# Substitutions in a nanobody directed at a DUF86 protein

The nanobody covers a helical surface on a DUF86 domain-containing protein from Glycomyces, where methionines, alanines and prolines lie alongside several charged residues. All structures and binding changes described here are computed from predicted interfaces; none has been measured.

Target sequence: MSETQGTQAIIAKRLQLMGKLLDRLESIAPDDLEHRDPDDIVRLAVERIVTQVVDIAVSINQHLAAEHLGRAAQNYRESFELVVETGAISSDMAANLGPSTGMRNVLIHEYLETDTGMLAAAVPMAITGYRDYIRSVARFVS

Starting nanobody: EVQLVESGGGLVQAGGSLRLSCVASGITYGLVFMAWYRQPPGNERDWVATIWGDSIKYADSVKGRFTVSRDNAKNTLYLQMNSLEPEDTATYYCWDVERQIWGQGTLVTVSS

This is the structural model for those sequences.
Amino acid sequence: MSETQGTQAIIAKRLQLMGKLLDRLESIAPDDLEHRDPDDIVRLAVERIVTQVVDIAVSINQHLAAEHLGRAAQNYRESFELVVETGAISSDMAANLGPSTGMRNVLIHEYLETDTGMLAAAVPMAITGYRDYIRSVARFVS
Amino acid sequence: EVQLVESGGGLVQAGGSLRLSCVASGITYGLVFMAWYRQPPGNERDWVATIWGDSIKYADSVKGRFTVSRDNAKNTLYLQMNSLEPEDTATYYCWDVERQIWGQGTLVTVSS
């Protein structure tokens, strides 16, 4: 069906954007991120990229849930639970990545004034975890 | 509904070791994204370590001496503290990053 091909192309483009954002994150993230002030330009860029990656993933989760289940998640965390039901990602992957939605909420509400260690630990996990997400979703929709 | 309870604190001599535990209740998704903090007497709360999945990051002051681990079957986060120094004296807290919930703290006193 032509709608299925259109859906495939939309998701592929979003996965490509995620991949580019993760490559940028890997290239700019400093070894000393936990020592950077809240107004540091590089730190702000890292925070923005992480939130964008989570937002794109949730958008993909919602699209897949609507297409395959006829359902919509009521919040970001639930979107990871629903996308597991489609078969696009494993339950272990969802359990590992779902907490990033909580981190995303903290980052946009400025709760991290004193906790750069959280962000520093999150960067390598986000890179590895969301690259695995991209591969899993790409395989599913192909 | 989620509660975190730390234990294992106490008095120890410099050079000694302690293992702290943080037991969680009311958790649906496990202890995937957690942190340890400490508050020295009369001072601000300091970051100690963060764990997310297999990614672990330590503060410079504890790197090589402290180790974070977890046992999801027991809903427990651990902090193994070796080669303790008097400067490690603090109340230690665990923190659930996703849910933004603190434990009650457990006091560690390191005597010289």
């Amino acid at each position: 069906m032509s709608e299925t091909q259109g859906t495939q192309a939309i998701i592929a483009k979003r996965l490509q954007l995620m991949g580019k954002l993760l490559d940028r994150l890997e290239s700019i993230a400093p070894d000393d991120l936990e020592h950077r002030d809240p107004d540091d330009i590089v730190r702000l860029a890292v925070e923005r990229i992480v939130t964008q990656v989570v937002d794109i993933a949730v958008s993909i989760n919602q699209h897949l849930a609507a297409e395959h289940l006829g359902r919509a998640a009521q919040n970001y965390r639930e979107s990871f639970e629903l996308v597991v039901e489609t078969g696009a990602i494993s339950s272990d992957m969802a359990a590992n990545l779902g907490p990033s939605t909580g981190m995303r909420n903290v980052l946009i509400h400025e709760y991290l004034e004193t906790d750069t260690g959280m962000l520093a630990a999150a960067v390598p996990m986000a890179i590895t975890g969301y690259r695995d997400y991209i591969r899993s979703v790409a395989r599913f929709v192909s | 509904e989620v509660q975190l309870v730390e234990s294992g604190g106490g008095l120890v001599q410099a050079g000694g070791s302690l293992r702290l535990s943080c037991v969680a209740s009311g958790i649906t998704y496990g202890l995937v994204f957690m942190a340890w903090y400490r508050q020295p007497p009369g001072n601000e709360r300091d970051w100690v370590a963060t764990i997310w999945g297999d990614s672990i990051k330590y503060a410079d002051s504890v790197k090589g001496r402290f180790t974070v681990s977890r046992d999801n079957a027991k809903n427990t986060l651990y902090l193994q503290m070796n080669s303790l120094e008097p400067e490690d004296t603090a109340t230690y807290y665990c923190w659930d990053v996703e849910r933004q919930i603190w434990g009650q703290g457990t006091l560690v006193t390191v005597s010289s």

Residues are numbered sequentially along each chain, not by an antibody convention. Every substitution is in the nanobody, and each mutant is made from and compared with the parent, the best design up to that point.

## 1. F33R + Y58L

Phe33 in CDR1 rests against the target's Pro99, Met103 and Met118, while Tyr58 in CDR2 has no lasting contact. The mutant is predicted to bind far worse and has no reliable bound structure. Placing a charge among nonpolar side chains is a likely cause, although Y58L may contribute.

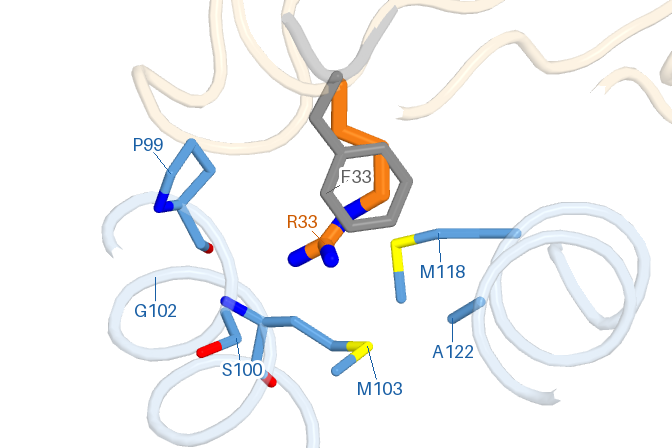
F33R overlaid on the parent's pose near Pro99, Met103 and Met118, with the old side chain gray, the new one orange and target residues blue. Throughout, dashed lines are the polar contacts of just the one model drawn; the text goes by what most predictions agree on, which may be fewer bonds.

## 2. E98D + Q100E

In CDR3, Glu98 forms a salt bridge with the target's Arg77 and touches Pro99, and Gln100 lies against its Val106. Predicted affinity is much lower, and the binder's placement becomes uncertain. Glu100 may bring charge to a spot unable to compensate it, but this pair cannot separate that from the shortening at position 98.

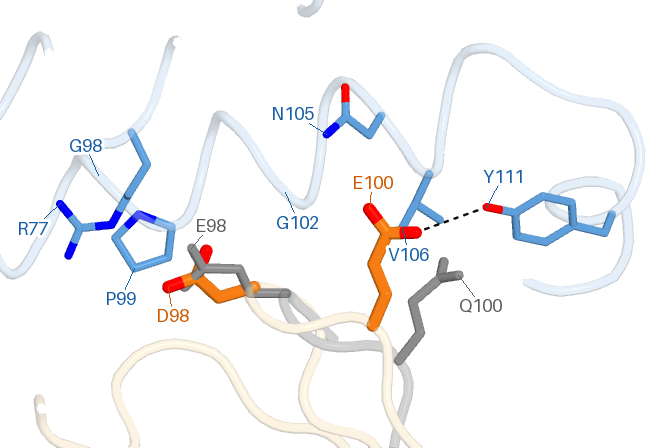
E98D + Q100E with target residues Arg77, Pro99 and Val106.

## 3. T50Y + G53Q

Both positions belong to CDR2, where Thr50 meets the target's Met118 and Ala121 and Gly53 only grazes its Asn96. This mutant is predicted to bind much worse, with no dependable docking. A tyrosine ring may not fit where threonine sits against the helix; the part played by Gln53 is unknown.

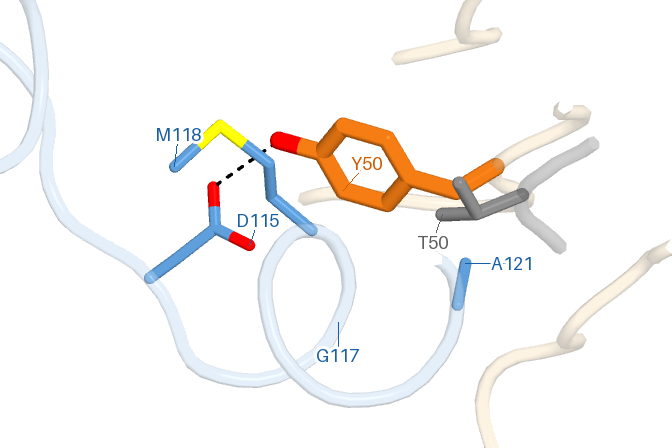
T50Y beside the target's Met118 and Ala121.

## 4. F33W

This substitution enlarges the CDR1 ring that contacts the target's Pro99, Met103 and Met118. Predicted affinity falls steeply, and no convincing complex forms. Here the loss belongs to position 33 alone. Since tryptophan is also aromatic, the site probably selects for phenylalanine's size and shape as well as its hydrophobicity.

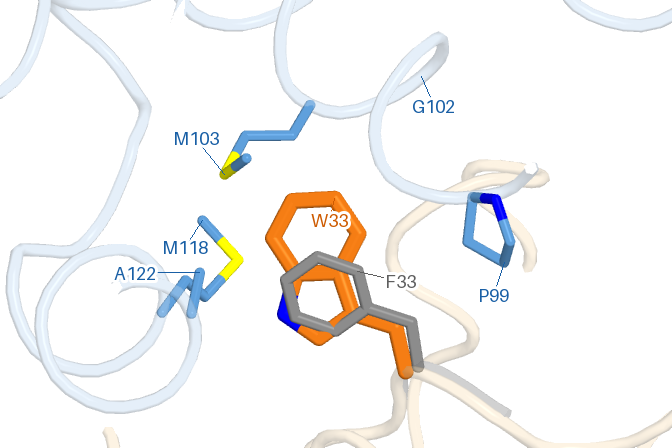
F33W among target residues Pro99, Met103 and Met118.

## 5. T50H + E98T

Histidine replaces the threonine facing the target's Met118 and Ala121, and threonine replaces the glutamate paired with its Arg77. The result is predicted to bind far worse, without a well-defined orientation. Thr98 cannot form a salt bridge and His50 may crowd the helix, so either could be responsible.

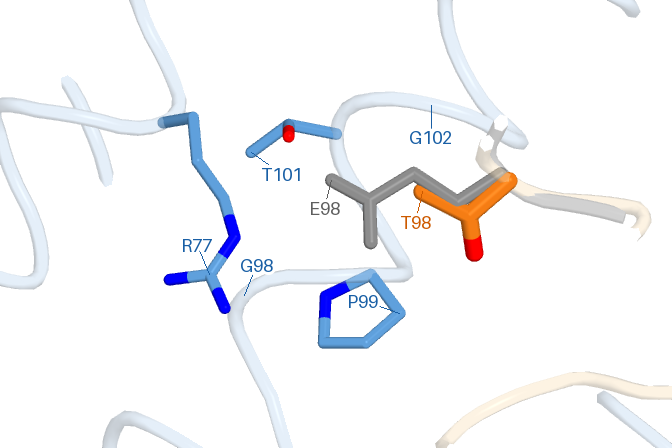
E98T superimposed on the parent's pose near the target's Arg77 and Pro99.

## 6. Y29R + S55Y

Tyr29 in CDR1 leans on the target's Arg77. Ser55 in CDR2 hydrogen-bonds to the target backbone at Ala121 and touches Met125. The mutant is predicted to bind better and becomes the parent.

Arg29 still lies against Arg77, despite their like charges, and gains a salt bridge to the target's Glu81. Tyr55 hydrogen-bonds to the backbone of Ala120 and covers Ala121 and Pro124, small nonpolar residues well suited to a flat ring. The gain could come from either site or both.

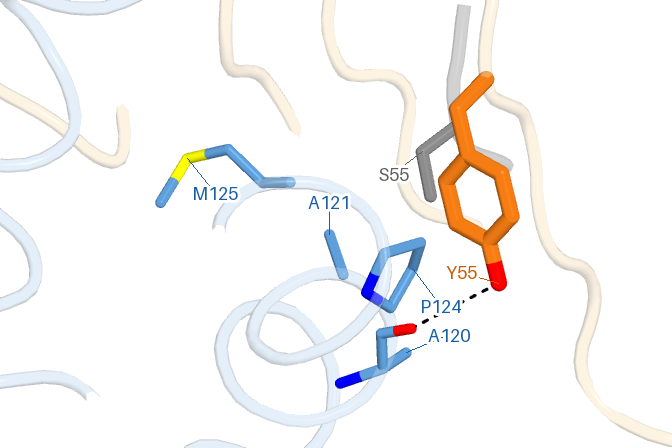
S55Y against the target's Ala120, Ala121, Pro124 and Met125.

## 7. W52Y + Y55R

Trp52 in CDR2 hydrogen-bonds to the target backbone at Asn96 and contacts Met125, while Tyr55 lies over Ala121 and Pro124. Predicted affinity is far lower, and the binding mode is unresolved. Tyrosine may not reproduce the indole's breadth and hydrogen-bond geometry, and arginine may be a poor cover for the nonpolar patch.

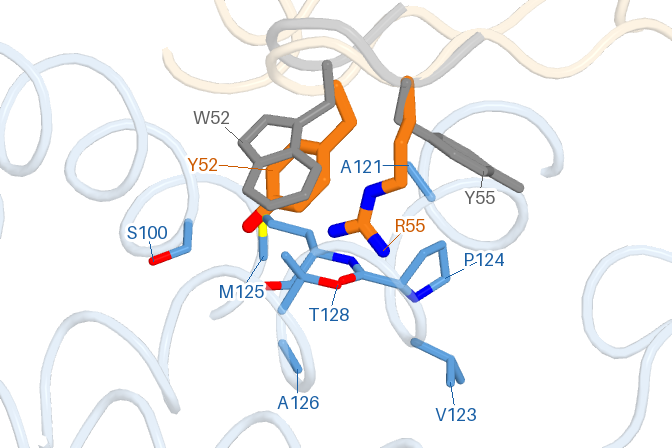
W52Y + Y55R laid onto the parent's pose near the target's Ala121, Pro124 and Met125.

## 8. E98D

The CDR3 glutamate that pairs with the target's Arg77 and touches Pro99 is shortened by one carbon. Predicted affinity is higher, and Asp98 is carried forward.

Aspartate keeps both interactions and also packs against Arg77. Elsewhere, Tyr55 reaches the target's Met125, and framework Asp60 regains a hydrogen bond to its His35. The shorter acid may allow closer seating. This casts suspicion on Q100E in mutant 2, although the parent there was different.

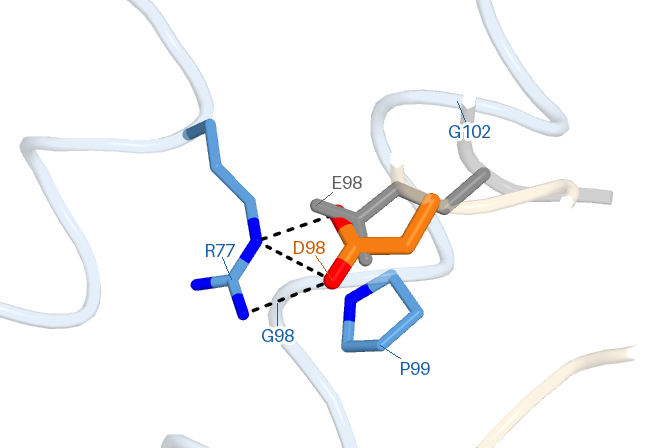
E98D beside the target's Arg77 and Pro99.

## 9. G53R + Q100A

Gly53 makes only glancing contact with the target's Asn96, and Gln100 in this parent hydrogen-bonds to the target backbone at Gly102. The pair is predicted to bind worse. Arg53 reaches Asn96 and Met125, but Ala100 has no stable contact. The lost hydrogen bond may outweigh the new packing, or arginine's charge may be unwelcome beside methionine.

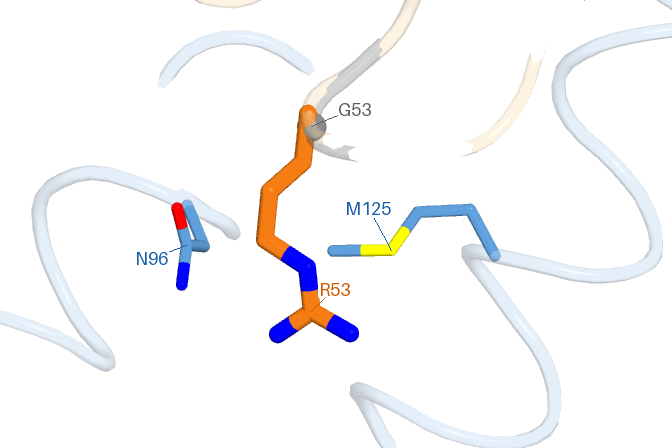
G53R next to the target's Asn96 and Met125.

## 10. G30D + G53V

Two glycines are replaced: Gly30 in CDR1, which has no persistent target contact, and Gly53, at the edge of the target's Asn96. This mutant is predicted to bind better and takes over as the parent.

Val53 packs against Asn96 and Met125, whereas Asp30 stays clear of the target. Gln100 gains packing on the target's Gly102, and framework Tyr37 loses its hydrogen bond to the target's Asp115. A compact nonpolar group beside methionine is a plausible benefit, but an indirect effect of Asp30 cannot be excluded.

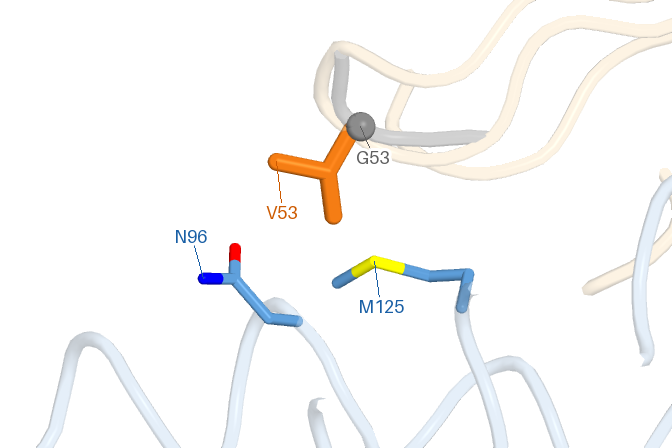
G53V with target residues Asn96 and Met125.

## 11. K57L + V97D

Lys57 in CDR2 forms a salt bridge with the target's Glu34 and runs along Ala120 and Ala121. Val97 in CDR3 contacts the target's Gly102, Met103 and Met118. Predicted affinity drops sharply, leaving no credible arrangement of the chains. Leucine removes an ion pair and aspartate puts charge against methionines, each a plausible penalty.

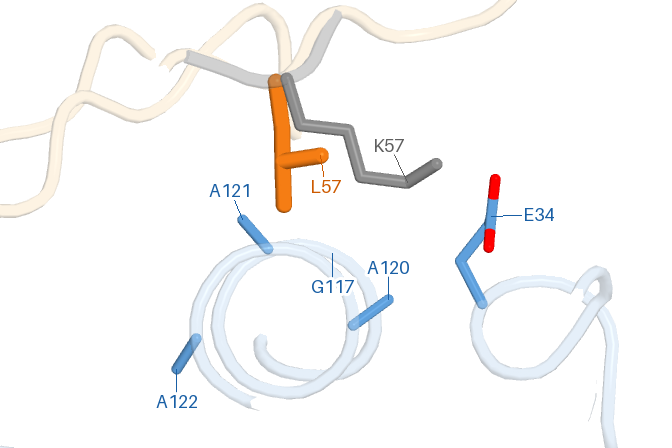
K57L overlaid on the parent's pose near the target's Glu34, Ala120 and Ala121.

## 12. T50Q + K57R

Thr50 now touches the target's Ala121, as does Lys57 on its way to Glu34. The mutant is predicted to bind much worse and cannot be placed reliably. Arginine preserves the charge, so the difficulty may be steric: both replacements are larger and could crowd the same alanine.

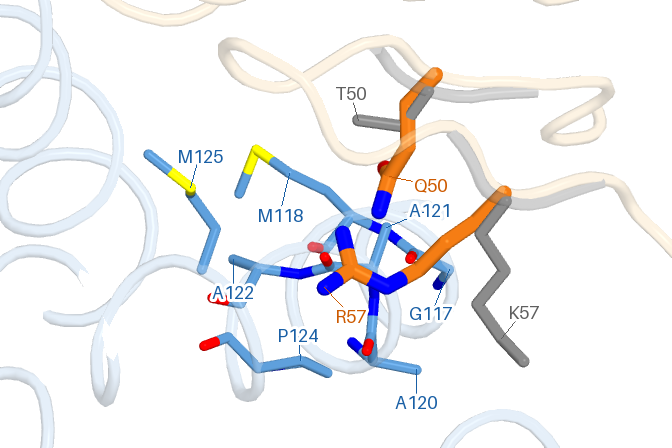
T50Q + K57R superimposed on the parent's pose near the target's Met118, Ala120 and Ala121.

## 13. T50I + Y55G

These CDR2 substitutions affect Thr50, on the target's Ala121, and Tyr55, on Ala121 and Pro124. Predicted affinity is much lower, with the docking left in doubt. Glycine gives up all of the ring's packing, which might be explanation enough, though even isoleucine may be too large at position 50.

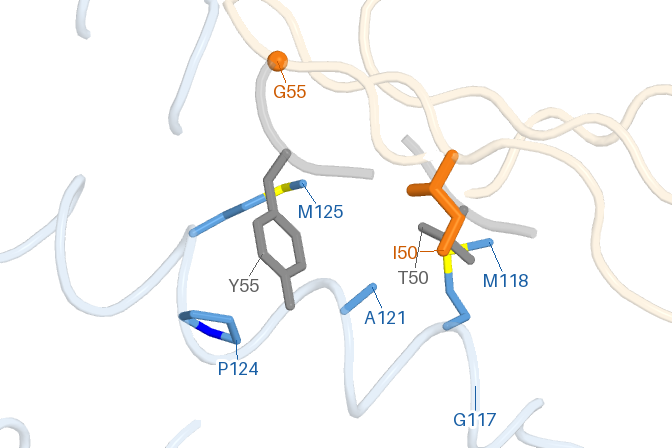
T50I + Y55G along the target's Met118, Ala121 and Pro124.

## 14. V32F + T50W

Aromatic rings replace Val32, which contacts the target's Pro99 from CDR1, and Thr50, which faces its Ala121. The combination is predicted to bind far worse and yields no trustworthy complex. Both positions already touch the target, so added bulk at either probably holds the surfaces apart.

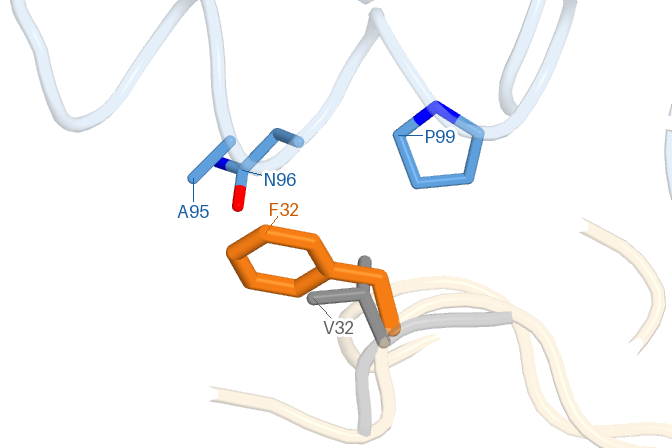
V32F laid onto the parent's pose beside the target's Ala95, Asn96 and Pro99.

## 15. Y55W + D98Y

Tyr55 covers the target's Ala121 and Pro124, and Asp98 touches Pro99 while pairing with Arg77. Predicted affinity is again far lower, and no clear binding mode emerges. Tyr98 abolishes the salt bridge and adds bulk, a likely cost that leaves the effect of Trp55 undetermined.

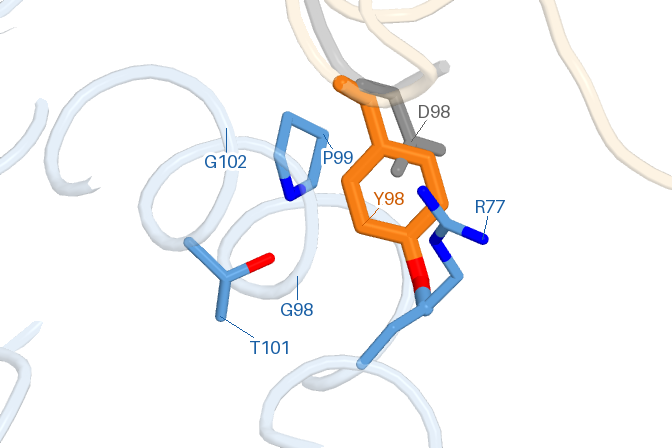
D98Y near the target's Arg77 and Pro99.

## The resulting design

The best design is mutant 10, which carries Y29R + G30D + G53V + S55Y + E98D. It is predicted to bind far better than the starting nanobody, and its interface is modelled with confidence.

Final nanobody: EVQLVESGGGLVQAGGSLRLSCVASGITRDLVFMAWYRQPPGNERDWVATIWVDYIKYADSVKGRFTVSRDNAKNTLYLQMNSLEPEDTATYYCWDVDRQIWGQGTLVTVSS

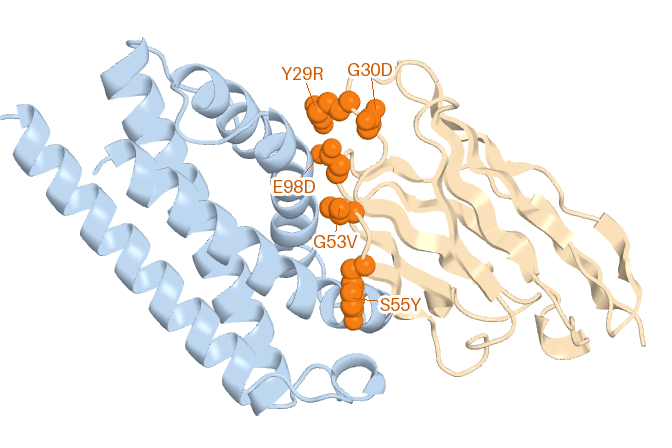
The final complex, with the target pale blue, the binder pale orange and the side chains that differ from the start as orange spheres.

## What the target favors

The predictions favor closely fitted nonpolar side chains over the target's Pro99, Met103 and Met118, supplied by the binder's Val32, Phe33 and Val97. Along the target helix bearing Ala121, Pro124 and Met125, they favor a small residue at binder position 50, tryptophan at 52, a compact hydrophobe at 53 and tyrosine at 55. Trp52 and Gln100 add hydrogen bonds to the target backbone at Asn96 and Gly102.

Around this core, the preferred binder charges are a short acid at 98 for the target's Arg77, lysine at 57 for Glu34 and arginine at 29 for Glu81.

The predictions argue against enlarging Phe33, placing charge against the central methionines, or giving up the salt bridges and the Gln100 hydrogen bond. Every mutant with a larger residue at 50 is also predicted to bind far worse, although each carries a second substitution. Only the preferences for phenylalanine over tryptophan at 33 and aspartate over glutamate at 98 rest on single substitutions; the others are inferred from pairs and their contacts.